# A nanobody against a bacterial clan AA aspartic protease

A glutamate stood out on one strand of the target, a bacterial clan AA aspartic protease, as a charge beside a largely hydrophobic patch. The starting nanobody met it with its framework, while its CDR loops lay over nearby strands and loops. All structures and rankings here came from computation, not from measurement.

Target sequence: MIHGNVFGLQAQINLIICLSEPANIEIECVVDTGFEGFLTLPPVVITELGLPYIARIDANLADNSSIGVNVHLATILWQGIEREVAVLAMGSRPLIGTALLADYHLSIDFCDGGTVIVDDIL

Starting binder: EVQLVESGGGLVQPGGSLTLSCAASGFTISGYLMAWYRQAPGKKRELVAGILDEDQTSYMDSVKGRFTISRDNAKNSVYLQMNSLRAEDTAVYYCAALHLYNRNLNYWGQGTLVTVSS

The predicted pose of the binder on its target:
């Protein structure tokens, strides 16, 4: 079970990123059910964390244009399980997409301080 | 059934060479990001090298110039040529097939041990 809160009508949760150095870190992410991937991070954050580069792909934007975006790999702790996930180097804030939410129940109370819960489907 | 099977690990002296192979069955490696990871005892698993279909390769800094990843889509296989091996390269090496958007299509091998020792 993962808990978070709504702030500014955005559902936010903390994501644990496992680094090759001993310290894991937490990053505050916005839950974006319109994003099909796992995770986006701003490029500056990827550089600061030293996440390994793997590839460059074309990503489609909302206006149907496409841009080249770098893909990195991260190990995350998600629902108590370490997972390797693709991280798109884009945007100004971290986003969590539906690839991470798959097979989980998401509950959001859309008010300031409203609860965000990601837990098992009952 | 889907499998990734690594082979080619073993004991080698420092400065030696090994070629690791990863054979895929039950799916085609076309369209996957293929990668080699390694895990030394008491350490976290780390990415060694990756390759996408379009000749895009990447390497961790400590292996650049010594290791070469390659793929043969016709044989449904991925390789890691390891040259100038060092004691710090000792680890279990894992082959992985990673889908960029669908976790249910990610696959891992069981690993092959590489030991670099005098």
């Amino acid at each position: 079970m993962i808990h978070g809160n709504v702030f500014g009508l955005q559902a936010q949760i903390n994501l644990i990123i496992c680094l090759s150095e001993p310290a894991n870190i937490e990053i505050e992410c916005v839950v974006d059910t319109g994003f099909e991937g796992f995770l986006t991070l701003p490029p500056v954050v990827i550089t600061e964390l030293g996440l390994p580069y793997i590839a460059r792909i074309d990503a489609n934007l909302a206006d149907n244009s496409s841009i080249g975006v770098n893909v990195h790999l991260a190990t995350i702790l998600w629902q108590g399980i370490e997972r390797e996930v693709a991280v798109l180097a884009m945007g100004s804030r971290p986003l969590i997409g539906t690839a991470l939410l798959a097979d989980y129940h998401l509950s959001i109370d859309f008010c300031d301080g409203g609860t965000v819960i990601v837990d098992d489907i009952l | 059934e889907v499998q990734l099977v690594e082979s080619g690990g073993g004991l080698v002296q420092p400065g030696g060479s090994l070629t690791l192979s990863c054979a895929a069955s039950g799916f085609t490696i076309s369209g996957y990001l293929m990668a080699w990871y390694r895990q030394a005892p008491g350490k976290k698993r780390e990415l060694v090298a990756g390759i996408l279909d379009e000749d895009q390769t990447s390497y961790m800094d400590s292996v650049k110039g010594r290791f070469t990843i390659s793929r043969d889509n016709a044989k449904n296989s991925v390789y890691l040529q390891m040259n100038s091996l060092r004691a710090e390269d000792t680890a279990v090496y894992y082959c992985a097939a990673l889908h960029l958007y669908n976790r249910n299509l990610n696959y891992w091998g069981q690993g092959t041990l590489v030991t670099v020792s005098s």

Numbering runs sequentially along each chain, without an antibody scheme. The glutamate, target Glu84, formed a salt bridge with binder Arg45 and a hydrogen bond with binder Tyr37. Every mutation below was made in the binder, on the best design so far.

## CDR2 along the strand and CDR3 over the loops

The first design changed Ser58 to Asn, Tyr101 to Phe and Asn104 to Tyr. In CDR2, Ser58 had touched target Tyr53 and Ile54 and hydrogen-bonded to the Tyr53 backbone. In CDR3, Tyr101 had rested on target Gly37 and Ile57, while Asn104 only grazed target Asp103.

The design ranked higher, and all three mutations were carried forward. Asn58 kept the serine's contacts, and Phe101 lay against target Glu36 and Ile57. Tyr104 covered target Ala102 and Asp103, hydrogen-bonding to the aspartate's side chain and backbone. Its longer reach may have helped, though no mutation was tested separately.

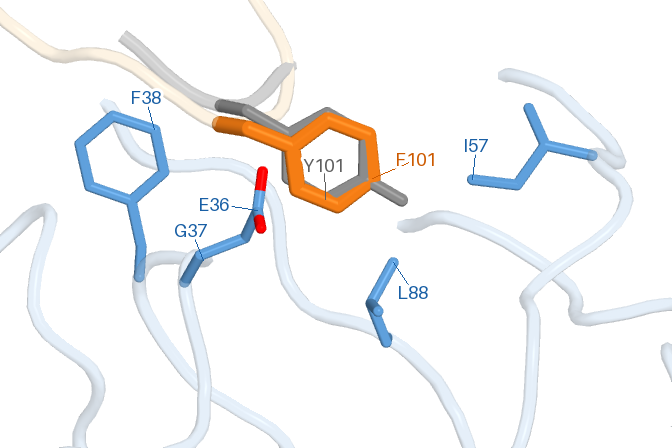
Tyr101 to Phe, with the old side chain gray, the new one orange, and target residues including Glu36, Gly37 and Ile57 blue. Dashes in these pictures mark polar contacts in a single prediction; the text counts only contacts that most of the models share.

Next came Asn102 to Leu, at a CDR3 position that had only brushed target Phe38 and Ala99. The predicted effect was strongly negative. Leucine made the same faint contacts, while binder Arg103 left target Phe38 and binder Tyr37 lost its hydrogen bond to target Glu84. The mutation may have shifted the binder without burying the added hydrophobic surface.

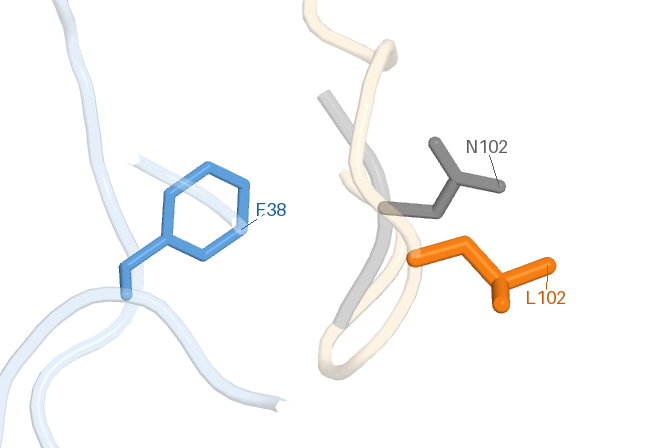
Asn102 to Leu, beside target Phe38.

Another design combined Gln56 to Trp, Asn58 to Asp and Arg103 to Met. Gln56 and Asn58 had hydrogen-bonded to the backbones of target Arg56 and Tyr53, respectively. Arg103 had touched target Phe38, Arg83 and Ala102, bonded to the Ala102 backbone and formed a salt bridge with target Asp103. This design ranked far lower and could not be placed reliably on the target. Disrupted polar contacts are a plausible cause, but the blame cannot be divided.

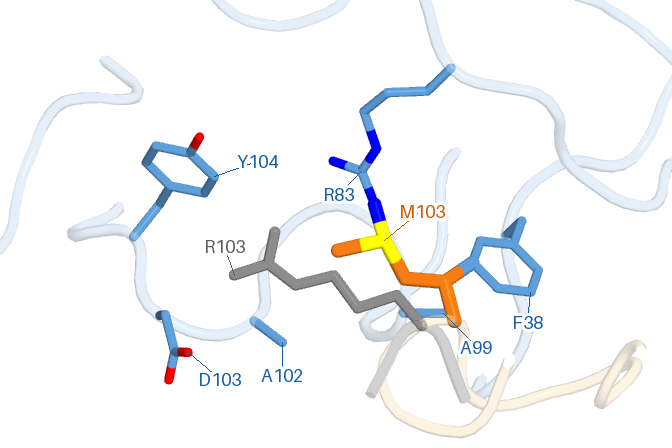
Arg103 to Met, with target Phe38, Arg83, Ala102 and Asp103.

Within CDR3, His99 to Asn, Phe101 to Asn and Arg103 to Pro were tried together. His99 had grazed target Phe38, Phe101 had met target Glu36 and Ile57, and Arg103 had bridged to target Asp103. The combination ranked lower. Asn99 and Asn101 made only faint contacts, Pro103 touched target Phe38 and Arg83, and binder Leu100 left target Ile57. Uncovering that isoleucine may have contributed.

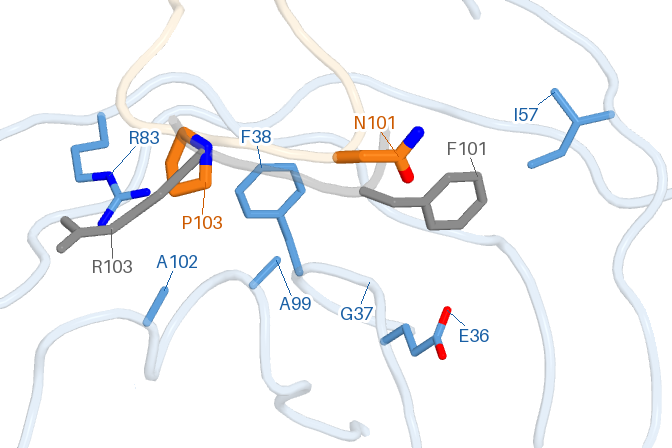
Arg103 to Pro and Phe101 to Asn, with target Glu36, Phe38, Ile57 and Arg83.

Asn102 to Gln lengthened the amide that had skimmed target Phe38 and Ala99. The ranking was essentially unchanged, and the mutation was not kept. Gln102 stayed peripheral. Binder Tyr104 gained target Phe38, Arg83 and Val85, while binder Leu100 and Arg103 lost packing, so gains and losses may have cancelled.

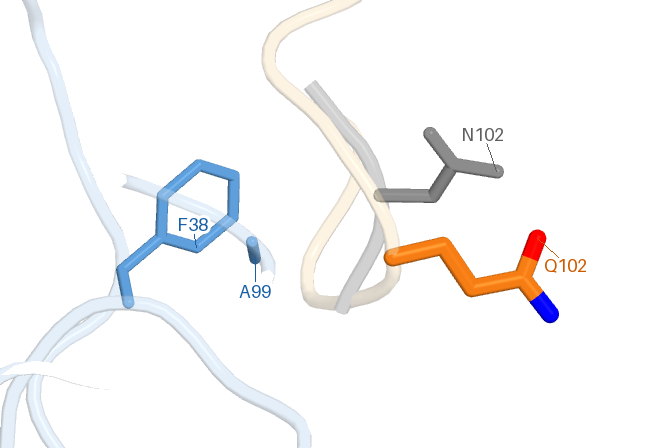
Asn102 to Gln, near target Phe38 and Ala99.

## The hydrophobic strands and their edge

Leu100 to Met altered a CDR3 residue that had rested on target Ile57. The predicted effect was negative. Methionine kept that contact and also reached target Val71, so the contacts do not explain the drop. Holding a more flexible side chain in place may have carried a cost.

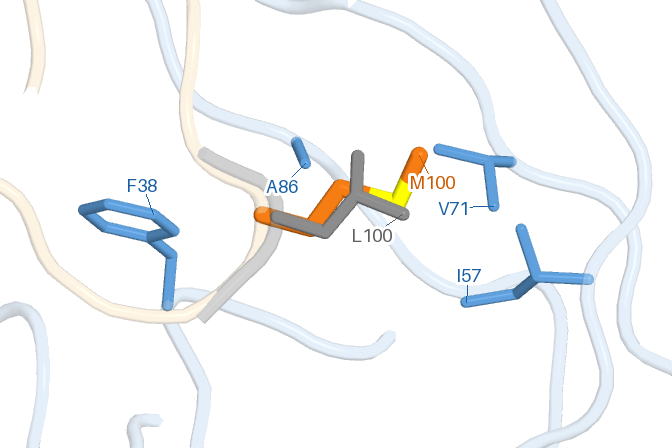
Leu100 to Met, among target Ile57, Val71 and Ala86.

The following design carried Asn58 to Ile, Leu98 to Val and Arg103 to Lys. Asn58 had bonded to the target Tyr53 backbone, Leu98 in CDR3 had touched target Leu73, and Arg103 had engaged target Phe38, Arg83, Ala102 and Asp103. It ranked far lower, with no dependable model of the complex. Isoleucine lacks a hydrogen-bonding side chain and the other replacements are shorter, so any of them could have mattered.

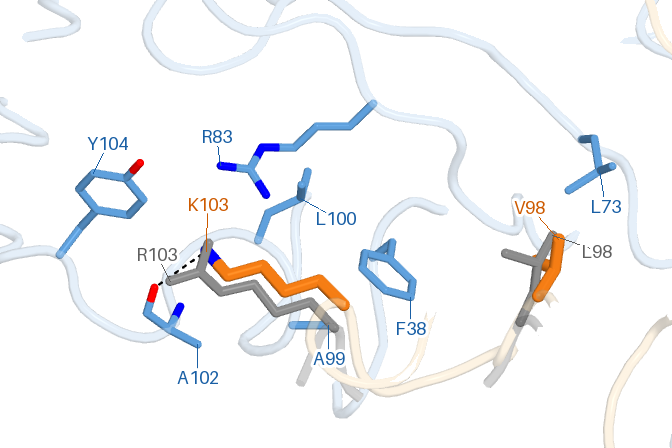
Arg103 to Lys and Leu98 to Val, with target Phe38, Leu73, Arg83 and Ala102.

Leu33 to Ile, in CDR1, came with Leu100 to Val and Tyr104 to Val. Leu33 had touched target Ile54 and Leu73, Leu100 target Ile57, and Tyr104 target Ala102 and Asp103. The result ranked lower. Ile33 retained only target Ile54, Val100 moved to target Ala86, and Val104 had no lasting contact. These beta-branched residues probably lacked the reach of the originals, and valine could not replace the tyrosine's hydroxyl.

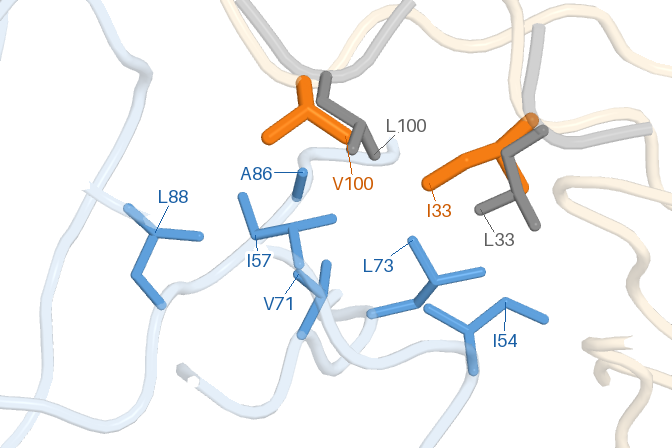
Leu100 to Val and Leu33 to Ile, with target Ile54, Ile57, Leu73 and Ala86.

In CDR2, Leu52 to Asp replaced a side chain that had lain against target Ala55. The predicted effect was large and negative. Aspartate scarcely reached target Ala55 and Arg56, and binder Gln56 and Tyr37 lost their hydrogen bonds to the target. A carboxylate is costly to remove from water, which likely made it a poor partner for an alanine methyl group.

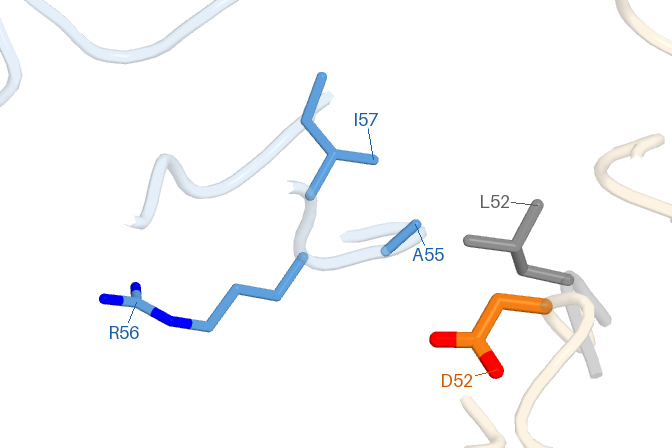
Leu52 to Asp, beside target Ala55, Arg56 and Ile57.

Gln56 to Phe changed the nearby residue that had hydrogen-bonded to the target Arg56 backbone. The design ranked far lower, and its position on the target was uncertain. A phenyl ring cannot supply the amide's hydrogen bond and may also have been too bulky, a reading consistent with the earlier design containing Trp56.

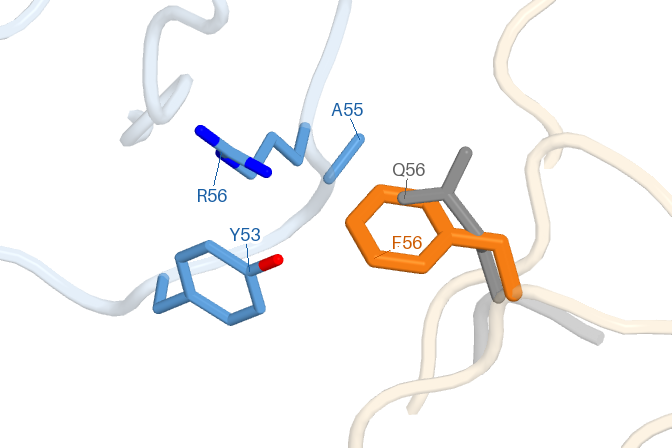
Gln56 to Phe, with target Tyr53, Ala55 and Arg56.

## CDR3 around target Phe38

Arg103 to Pro was then made alone. The arginine had touched target Phe38 and Ala102 and paired with target Asp103, but it also sat close to the like charge of target Arg83. The predicted effect was positive, and this became the best design so far.

Proline settled against target Phe38 and Ala99, and binder Leu100 gained target Ala86. Relieving repulsion and stiffening the loop may have outweighed the lost salt bridge. The earlier combination containing Pro103 had therefore probably suffered from its other mutations.

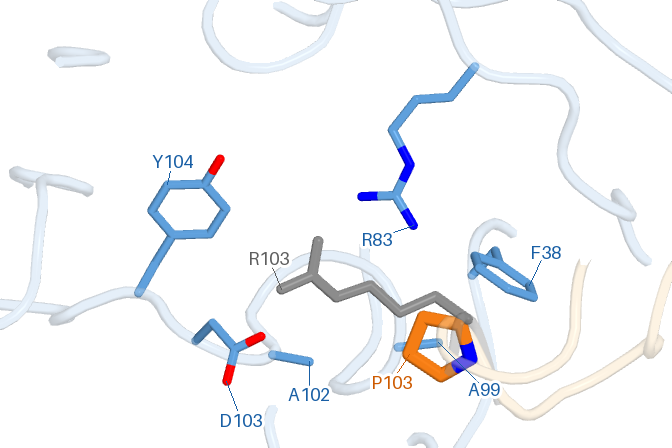
Arg103 to Pro, with target Phe38, Arg83, Ala99 and Asp103.

Asn102 to Gln returned on this background, where the asparagine just skimmed target Phe38. This time it ranked lower. Glutamine made the same marginal contact, leaving no visible explanation. Perhaps the neighbouring proline made the loop less accommodating.

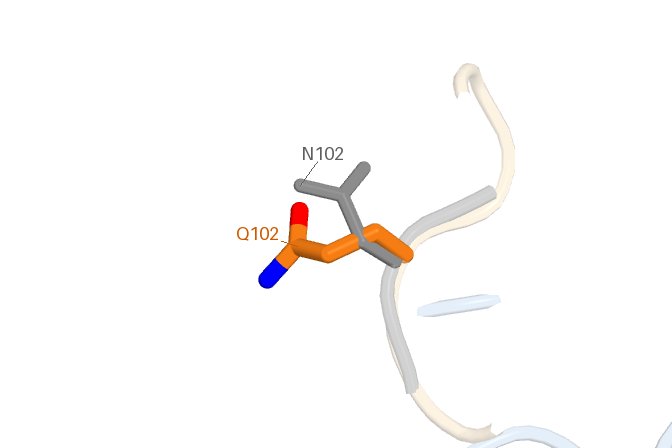
Asn102 to Gln, with no target residue close enough to draw.

His99 to Asn was also tested alone, at a position that had only brushed target Phe38. The ranking fell far lower. Asparagine brushed the same residue, so direct contacts do not account for the result.

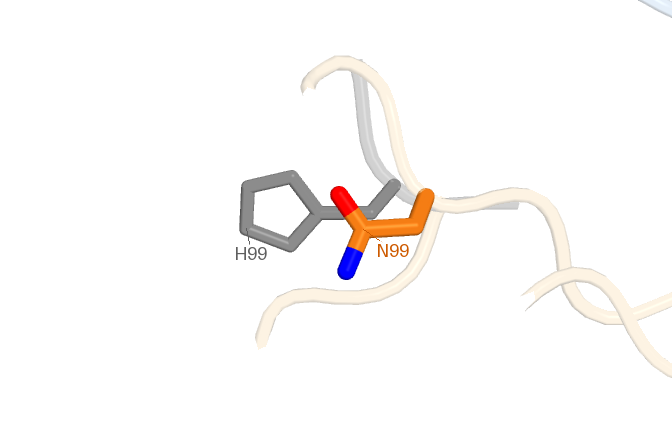
His99 to Asn, with no target residue within drawing range.

Phe101 to Val replaced the ring resting on target Ile57. Its predicted effect was negative. Valine touched target Gly37 instead, and binder Leu100 lost target Ala86. The smaller side chain apparently could not span the distance to the isoleucine.

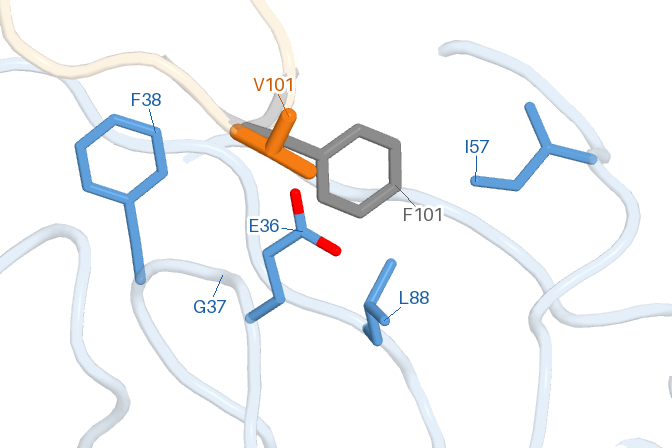
Phe101 to Val, with target Gly37, Phe38 and Ile57.

His99 to Asp revisited the histidine at the fringe of target Phe38. The design ranked about level with the best design so far, and histidine stayed. Aspartate made the same faint contact. Because aspartate and asparagine are similar in size, loss of the ring alone cannot explain the asparagine result.

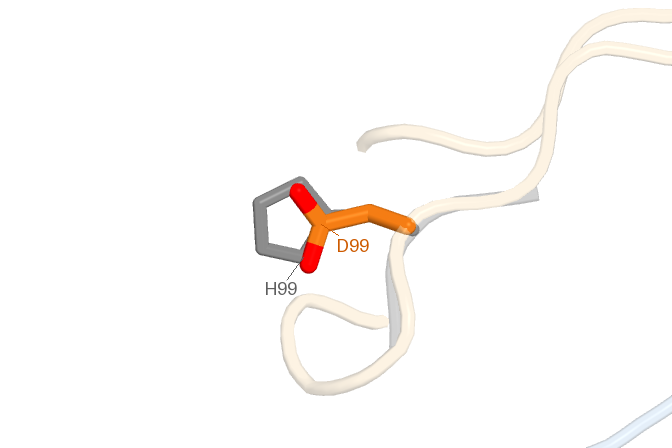
His99 to Asp, with no target residue near enough to show.

Asn58 to Ile, Asn102 to Leu and Pro103 to Ser were combined next. Asn58 had touched target Tyr53 and Ile54, Asn102 had grazed target Phe38, and Pro103 had covered target Phe38 and Ala99. The predicted effect was strongly negative, and no trustworthy binding arrangement emerged. Leu102 had already ranked far lower alone, and serine may have loosened the loop, but their shares here are unknown.

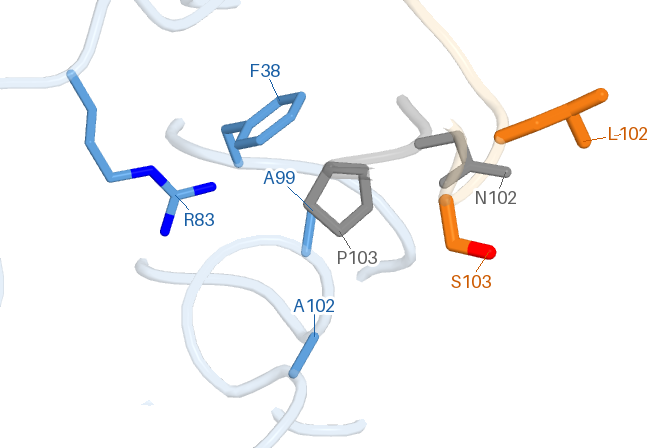
Pro103 to Ser and Asn102 to Leu, laid onto the earlier design's pose, with target Phe38, Arg83, Ala99 and Ala102.

## Around target Ile54

Leu33 to Tyr changed the CDR1 residue lying against target Ile54 and Leu73. The design ranked higher, and the mutation was kept. Tyr33 touched only target Ile54, while binder Asn58 lost target Tyr53 and binder Leu98 lost target Leu73. The contacts do not explain the gain, although a broad ring might cover the isoleucine better than leucine or isoleucine did.

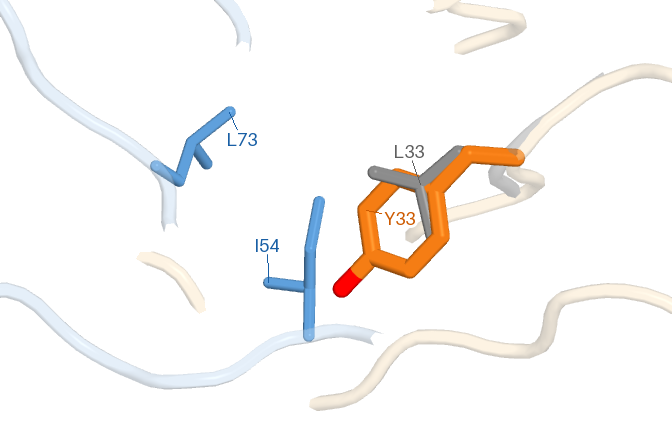
Leu33 to Tyr, beside target Ile54 and Leu73.

Asn58 to Ile was then joined by Asn102 to Glu and Tyr104 to Pro. Asn58 had touched target Ile54, Asn102 had skimmed target Phe38, and Tyr104 had covered target Ala102 and hydrogen-bonded to target Asp103. Together they ranked lower. Ile58 met target Tyr53 and Ile54, Glu102 remained peripheral, and Pro104 had no stable contact. Binder Arg45 lost its salt bridge and binder Pro103 left target Phe38. These losses, with the tyrosine's, probably outweighed new contacts such as a hydrogen bond from binder Tyr33 to the target Ile54 backbone.

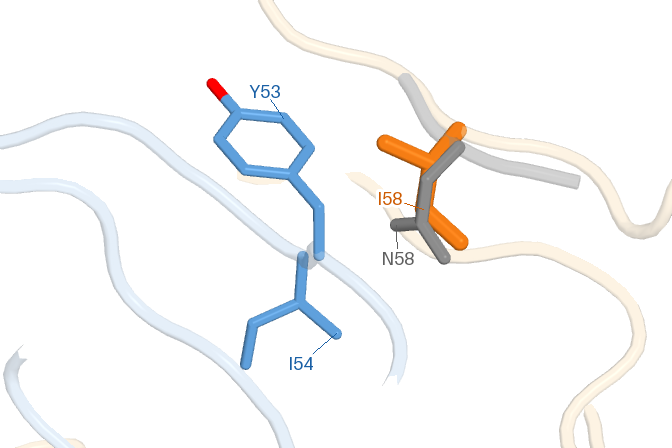
Asn58 to Ile, beside target Tyr53 and Ile54.

## The whole interface

The best design overall carried Leu33 to Tyr, Ser58 to Asn, Tyr101 to Phe, Arg103 to Pro and Asn104 to Tyr. It ranked far higher than the start, and its interface was predicted with confidence.

Final binder: EVQLVESGGGLVQPGGSLTLSCAASGFTISGYYMAWYRQAPGKKRELVAGILDEDQTNYMDSVKGRFTISRDNAKNSVYLQMNSLRAEDTAVYYCAALHLFNPYLNYWGQGTLVTVSS

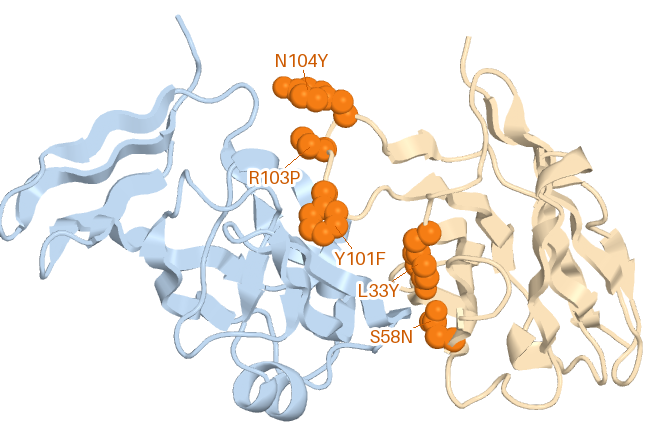
The final complex, with the target pale blue, the binder pale orange and the side chains that differ from the start as orange spheres.

The predictions favored hydrophobic cover for the target's strands: binder Tyr33 on target Ile54, Leu52 on target Ala55, Leu100 on target Ala86 and Phe101 on target Ile57. Against target Phe38 and Ala99, they preferred a compact, uncharged proline at binder position 103. Polar partners completed the modelled interface, with binder Gln56 bonding to the target Arg56 backbone and binder Tyr104 to target Asp103. The binder's framework residues Tyr37, Arg45 and Trp108 surrounded target Glu84, though they were never varied.

The predictions disfavored a negative charge at binder position 52, an aromatic ring at 56, methionine at 100 and a small side chain at 101. Designs that replaced binder Asn58 or Tyr104 also ranked lower, always alongside other mutations. Even the lightly touching binder residues His99 and Asn102 were best retained, since no replacement ranked higher and some ranked far lower.